The target is a MarR family winged helix-turn-helix transcriptional regulator from Sphingobium.

Target sequence: MPALDMLLEFYARATRSPMSITDLCLATRASQRTAVRHIERLEKEGMLIRRGDSHDRRRVMLELTPLAVTTLDRFFDDVLASLVHDPP

Starting nanobody sequence: QVQLVESGGRLVQTGGSLRLSCAASGDIFSIYAVGWFRQAPGKEREFVAAIMWEDDSSYYADSVAGRFTISRDNAKNTVALQMNSLKPEDTAIYYCAAYVARRRSVSPRYWGQGTQVTVSS

Co-folded model of the target and the binder:
């Protein structure tokens, strides 16, 4: 999944607060063109939603959906369960 | 294995309403969310709405927020999408998709065959 690193960046943040496209580019070390492509993919998959910035309506903020959070929670729970059952 | 069957797609006038249904069968206890997606001619498939199995919370793509409502029907194995104030740009094949536990992916595992919705002017 080419956009997984971007999802993980949102998921790992303590607050999971909305981020601008610029914030995402800085956090993931991605070019703006690459980030926009992944954001569009993640939106079409239901993992991110756009919200208008209350301080600047021309600025777009991005937020994880509850579906994305739950999906990642389930993914990591499965990984953790596999590790717990490894024999000595 | 989960099987999903959509129904209810048809031709409807601009401003009209339509209700889609998605029936799930098989290993339904592994489902934790169901989503609706749509694909218009010449466009990529896009997310429309999802409902979480645990608490029935729901959320929507920006393009349909306030017009569409996702819900679970009386049988609990059926998810509905109520579409109001339909526009020509809502014309698409609508798919339901199921998210299941114990999958090493963040995408839906199971997809229905789709149901066509056509909104005429």

All structures and binding effects here are model predictions, and experiments might show something different.

## Lysine at 99

The first design has lysine in place of the binder's Tyr99, a CDR3 loop residue that rests against the target's Leu67. When you make this mutation, predicted affinity falls sharply, and the binder has no reliable pose. A charged, flexible chain is probably poor cover for a hydrophobic leucine. The starting sequence remains the baseline, which changes only when a design beats it.

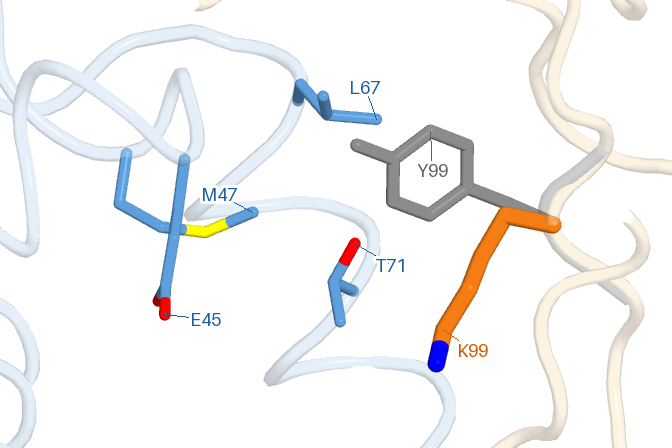
Lysine in place of Tyr99, overlaid on the baseline pose, with the old side chain gray, the new one orange, and target Glu45, Met47, Leu67 and Thr71 blue. Each close-up shows one of several predicted models, with close polar atoms joined by dashes; a bond that most other predictions lack is treated as absent in the text.

## Isoleucine at 32

In CDR1, the binder's Tyr32 lies against target helix residues Thr70, Thr71 and Arg74, and hydrogen-bonds to Thr71. The variant with isoleucine in place of Tyr32 shows poorer predicted binding. Its pose is uncertain, but a compact, branched chain may not span the surface the ring covers.

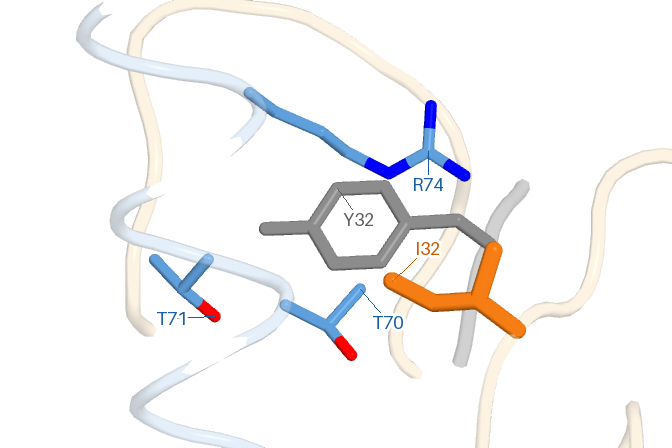
Isoleucine in place of Tyr32, near target Thr70, Thr71 and Arg74.

## Serine at 32

Next comes serine in place of Tyr32, facing the same helix. The modelled interaction suffers badly, and no dependable pose emerges. Serine has a hydroxyl too, but likely lacks the reach and surface to stand in for tyrosine.

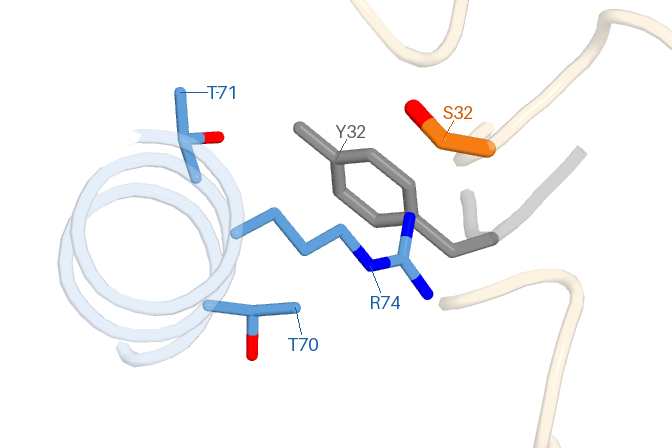
Serine in place of Tyr32, beside target Thr70, Thr71 and Arg74.

## Arginine at 50

The binder's Ala50, in CDR2, only grazes target Leu67. When you put arginine in place of Ala50, computed affinity drops steeply. The binder cannot be placed with confidence, perhaps because a long, charged side chain fits badly beside that leucine.

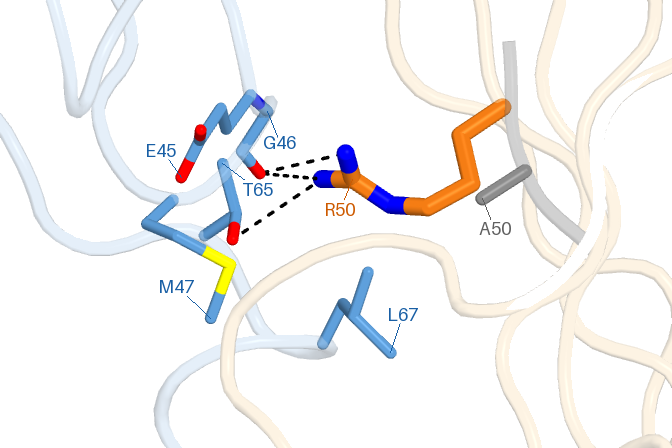
Arginine in place of Ala50, with target Glu45, Gly46, Met47, Thr65 and Leu67.

## Leucine at 32

This design puts leucine in place of Tyr32, the ring over target Thr70, Thr71 and Arg74. The variant shows weaker predicted binding and no settled pose. Together with isoleucine, it suggests that being hydrophobic is not enough here.

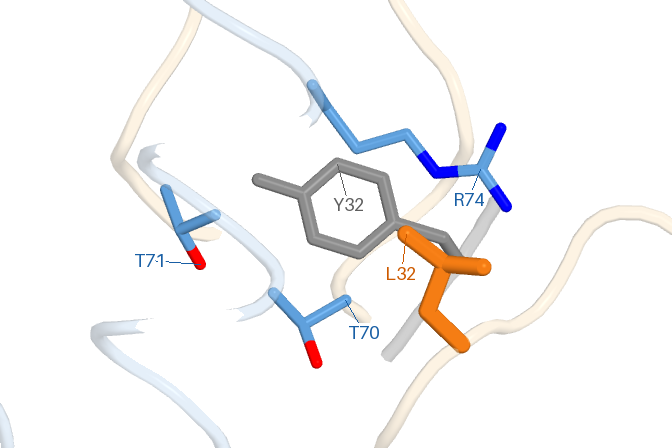
Leucine in place of Tyr32, near target Thr70, Thr71 and Arg74.

## Glycine at 99

Glycine in place of Tyr99 removes the side chain that meets target Leu67. The predicted interaction suffers heavily. There is no trustworthy pose to inspect, though lost packing and a floppier CDR3 are both plausible causes.

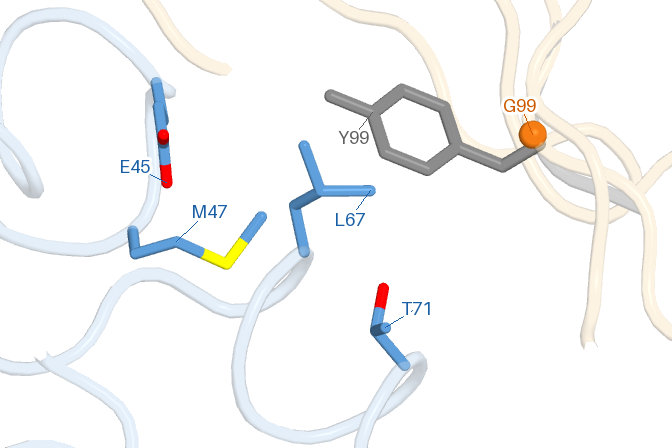
Glycine in place of Tyr99, overlaid on the baseline pose with target Glu45, Met47, Leu67 and Thr71.

## Isoleucine at 99

When you put isoleucine in place of Tyr99, offering target Leu67 an aliphatic partner instead of a ring, expected affinity plunges. The pose is again unresolved. Since lysine, glycine and isoleucine all fare so poorly, the ring's size and flat shape probably matter.

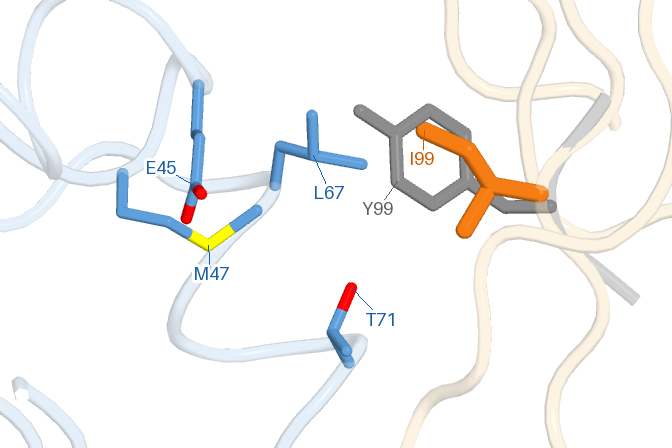
Isoleucine in place of Tyr99, overlaid on the baseline pose with target Glu45, Met47, Leu67 and Thr71.

## Valine at 50

Valine in place of Ala50 enlarges a side chain that just brushes target Leu67. This variant shows essentially unchanged binding in the prediction. Valine makes fuller contact with the leucine, while binder Phe37 loses touch with target Glu45, so the effects may cancel. The baseline keeps alanine.

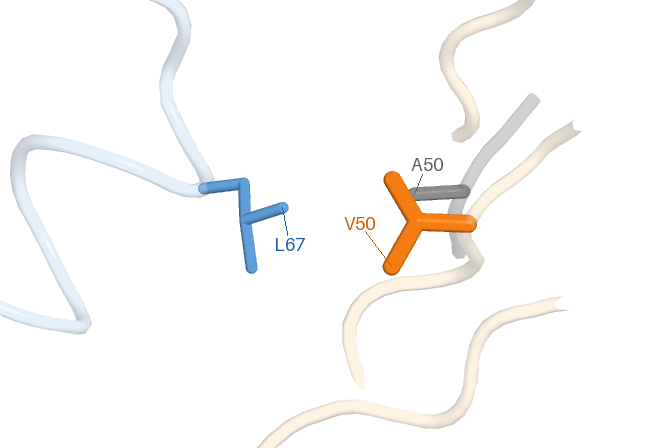
Valine in place of Ala50, next to target Leu67.

## Histidine at 32

Histidine in place of Tyr32 presents a different ring to target Thr70, Thr71 and Arg74. The computed interaction suffers, leaving the pose in doubt. Histidine may be too small or too polar for this patch.

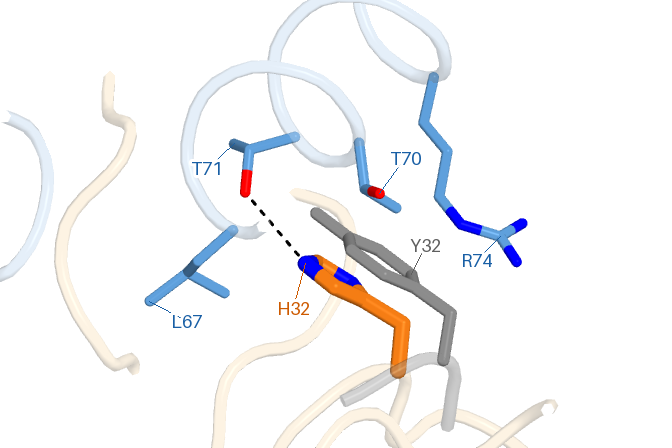
Histidine in place of Tyr32, with target Leu67, Thr70, Thr71 and Arg74.

## Histidine at 102

The binder's Arg102, in CDR3, makes only glancing contact with target Asp78. When you put histidine in place of Arg102, predicted affinity holds. Histidine's contact is just as faint, suggesting that neither side chain contributes much. Arginine stays.

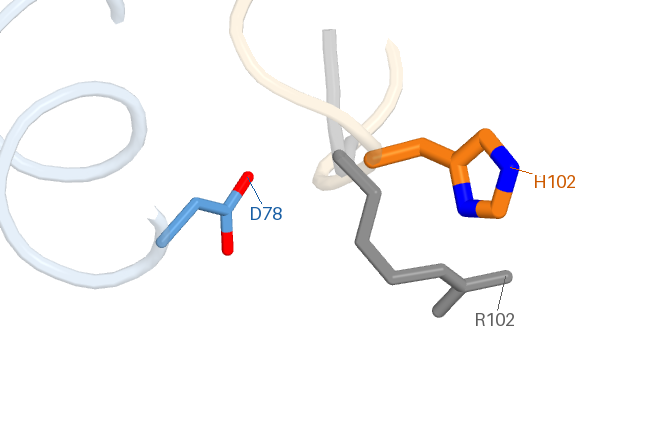
Histidine in place of Arg102, near target Asp78.

## Asparagine at 32

Asparagine in place of Tyr32 brings an amide to the position that hydrogen-bonds with target Thr71. The variant shows poorer modelled binding, without a reliable pose. As with serine, a small polar group seems unable to replace the ring's packing.

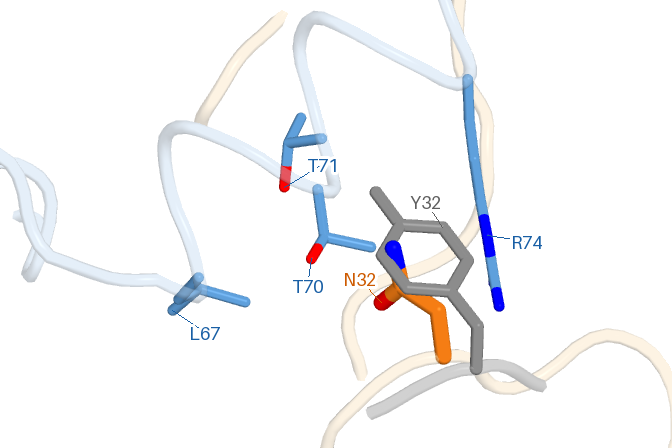
Asparagine in place of Tyr32, with target Leu67, Thr70, Thr71 and Arg74.

## Phenylalanine at 32

Phenylalanine in place of Tyr32 removes only the hydroxyl from the residue bonded to target Thr71. The predicted interaction is largely unaffected. The hydrogen bond goes, but the ring still covers target Thr70, Thr71 and Arg74, so packing appears to be what counts. Elsewhere, binder Met52 picks up target Pro66, and binder Phe37 leaves target Glu45. The baseline keeps tyrosine.

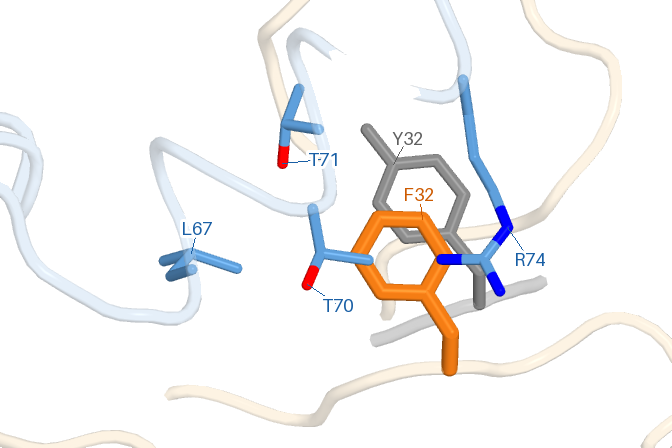
Phenylalanine in place of Tyr32, with target Leu67, Thr70, Thr71 and Arg74.

## Tyrosine at 58

The binder's Ser58, in CDR2, has no consistent contact with the target. When you put tyrosine in place of Ser58, predicted affinity rises, and this design becomes the baseline.

The tyrosine finds no steady partner either. However, binder Phe47 and Ala50 now press against target Leu67, and binder Met52 reaches target Pro66, while binder Tyr32 loses its hydrogen bond. The mutation may subtly reseat the binder, but its own contacts don't explain the gain.

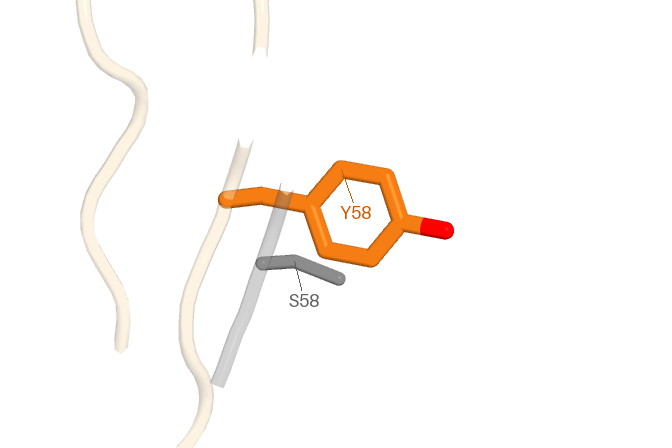
Tyrosine in place of Ser58, with no target residue near enough to draw.

## Asparagine at 59

In the new baseline, the neighbouring Tyr59 sits against target Ile49, Thr65 and Pro66. The variant with asparagine in place of Tyr59 shows better predicted binding and takes over as the baseline.

Asparagine still touches Thr65 and Pro66, and adds hydrogen bonds to the target backbone at Gly46 and Leu67. A short amide probably suits these exposed backbone groups better than a bulky ring does. Binder Glu44 also gains a salt bridge to target Lys44, although binder Phe37 and Val106 lose contact with target Glu45 and Leu4, respectively.

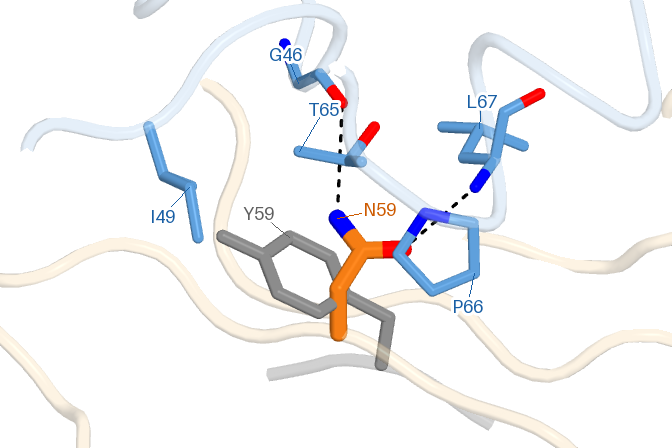
Asparagine in place of Tyr59, among target Gly46, Ile49, Thr65, Pro66 and Leu67.

## Leucine at 58, phenylalanine at 99, lysine at 104

This design combines leucine in place of Tyr58, phenylalanine in place of Tyr99 and lysine in place of Arg104 in CDR3. In the baseline, Tyr58 skims target Pro66, Tyr99 contacts target Leu67 and Thr71, and Arg104 hydrogen-bonds to target Ser82. The modelled interaction suffers, so the set is dropped.

Leu58 still skims the proline, Phe99 keeps only Leu67, and Lys104 loses the Ser82 bond and grazes target Phe75. Binder Met52 leaves target Thr70, and binder Asn59 loses its bond to target Gly46. These losses may outweigh new contacts from binder Tyr32 and Ala101 to target Thr71 and Arg74, but no single mutation can be blamed.

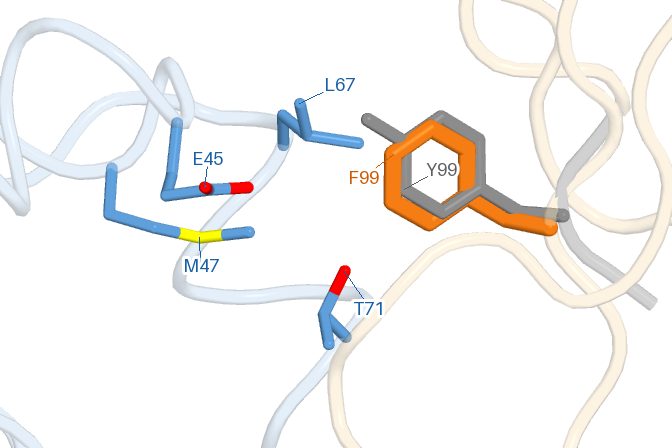
Phenylalanine in place of Tyr99, with target Glu45, Met47, Leu67 and Thr71.

## Arginine at 105

The binder's Ser105, in CDR3, lightly touches target Phe75. When you put arginine in place of Ser105, computed affinity falls a long way. Arginine only brushes target Thr71, which binder Tyr99 no longer contacts. Yet binder Tyr32, Phe37 and Ala101 all gain interactions, so the contacts leave the size of the drop unexplained. Added bulk and charge may disturb the loop.

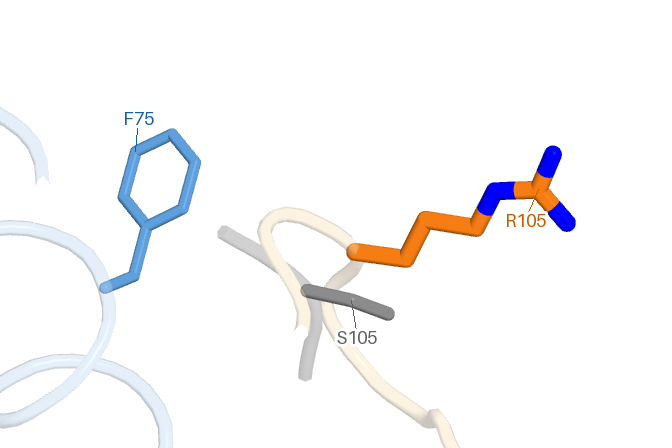
Arginine in place of Ser105, near target Phe75.

## Leucine at 58, arginine at 99, leucine at 104

Here the binder has leucine in place of Tyr58, arginine in place of Tyr99 and leucine in place of Arg104. The old residues meet the target at Pro66, at Leu67 and Thr71, and at Ser82, respectively. The variant shows far poorer predicted binding and has no dependable pose. A charge at 99 is a reasonable suspect, given the lysine result, but the mutations aren't separated.

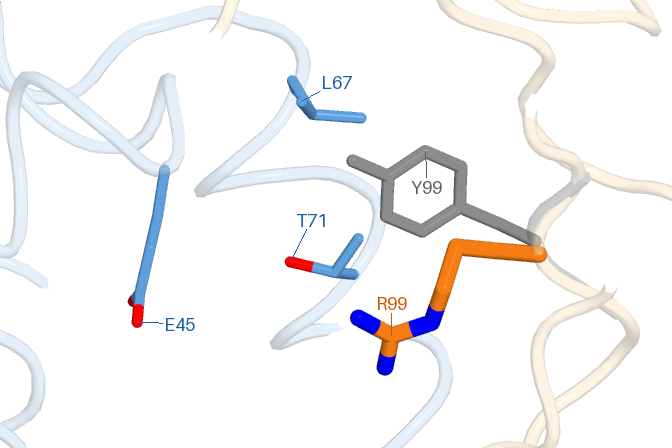
Arginine in place of Tyr99, overlaid on the baseline pose with target Glu45, Leu67 and Thr71.

## Tyrosine at 101, lysine at 104, leucine at 106

This CDR3 design has tyrosine in place of Ala101, lysine in place of Arg104 and leucine in place of Val106. Beforehand, Ala101 barely reaches target Asp78, Arg104 bonds to target Ser82, and Val106 nestles against target Thr71, Leu72 and Phe75. The predicted interaction benefits, and all three mutations join the baseline.

Tyr101 lies against target Arg74. Lys104 keeps the Ser82 bond, rests on Asp78 and hydrogen-bonds to that aspartate through its own backbone. Leu106 meets the same residues as valine did. The loop probably fits the helix more closely, though the credit belongs to the set.

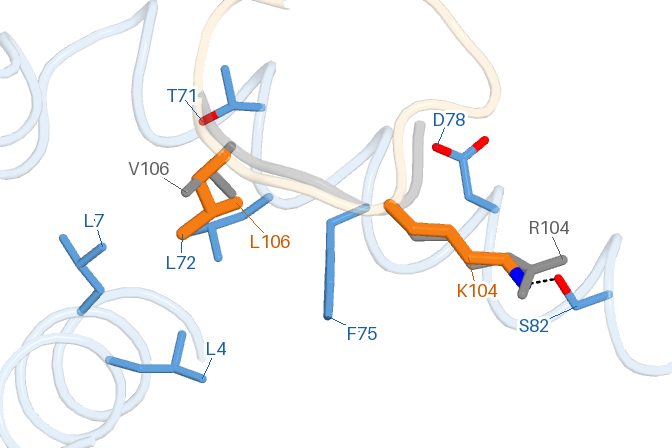
Leucine in place of Val106 and lysine in place of Arg104, with target residues including Thr71, Leu72, Phe75, Asp78 and Ser82.

## Tryptophan at 32

The binder's Tyr32 still covers target Thr70, Thr71 and Arg74. When you put tryptophan in place of Tyr32, expected affinity holds about level. Tryptophan keeps those contacts and adds target Leu67, while binder Tyr99 loses target Thr71, possibly an even trade. Tyrosine stays.

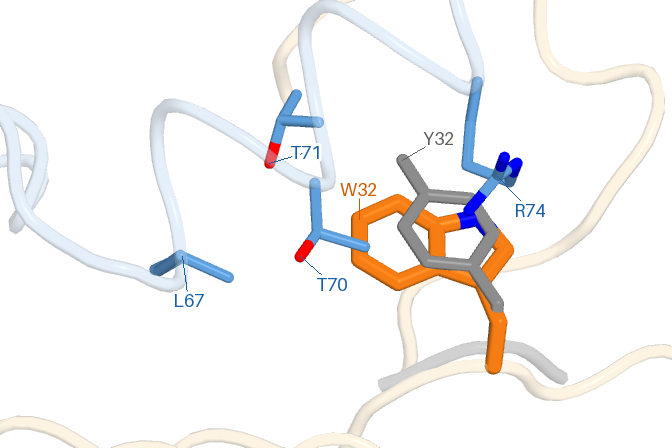
Tryptophan in place of Tyr32, with target Leu67, Thr70, Thr71 and Arg74.

## What this target wants

The best design carries Tyr58, Asn59, Tyr101, Lys104 and Leu106. It is predicted to bind far better than the start, with moderate confidence in its modelled interface.

Final sequence: QVQLVESGGRLVQTGGSLRLSCAASGDIFSIYAVGWFRQAPGKEREFVAAIMWEDDSYNYADSVAGRFTISRDNAKNTVALQMNSLKPEDTAIYYCAAYVYRRKSLSPRYWGQGTQVTVSS

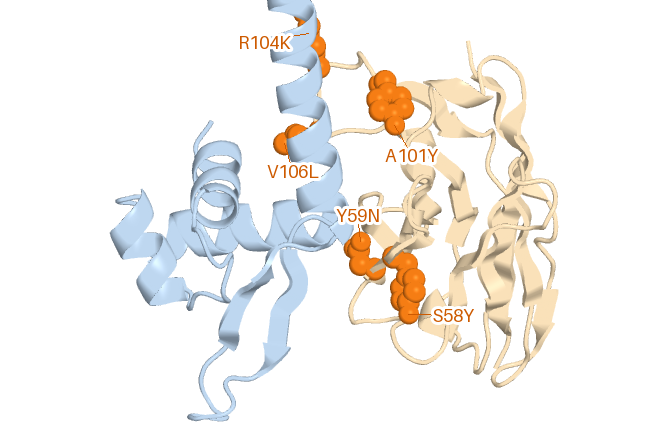
The whole final complex, with the target pale blue, the binder pale orange and the mutated side chains as orange spheres.

The predictions favor large aromatic rings against the target helix from Leu67 to Arg74: tyrosine at binder position 99, and tyrosine, phenylalanine or tryptophan at 32. In CDR2, they favor alanine or valine at 50, tyrosine at 58 for a seemingly indirect effect, and asparagine at 59 to bond with the target backbone. In CDR3, Tyr101, Lys104 and Leu106 are favored as a group, with the backbone of binder residues 102 to 104 bonding to target Asp78.

Binder Met52 also covers target Pro66, Leu67 and Thr70, and framework residues Glu44, Glu46 and Phe47 hold target Lys44, though no mutation tests them. The predictions argue against small or aliphatic replacements for the rings at binder positions 32 and 99, histidine at 32, and long, positively charged side chains at 50, 99 and 105.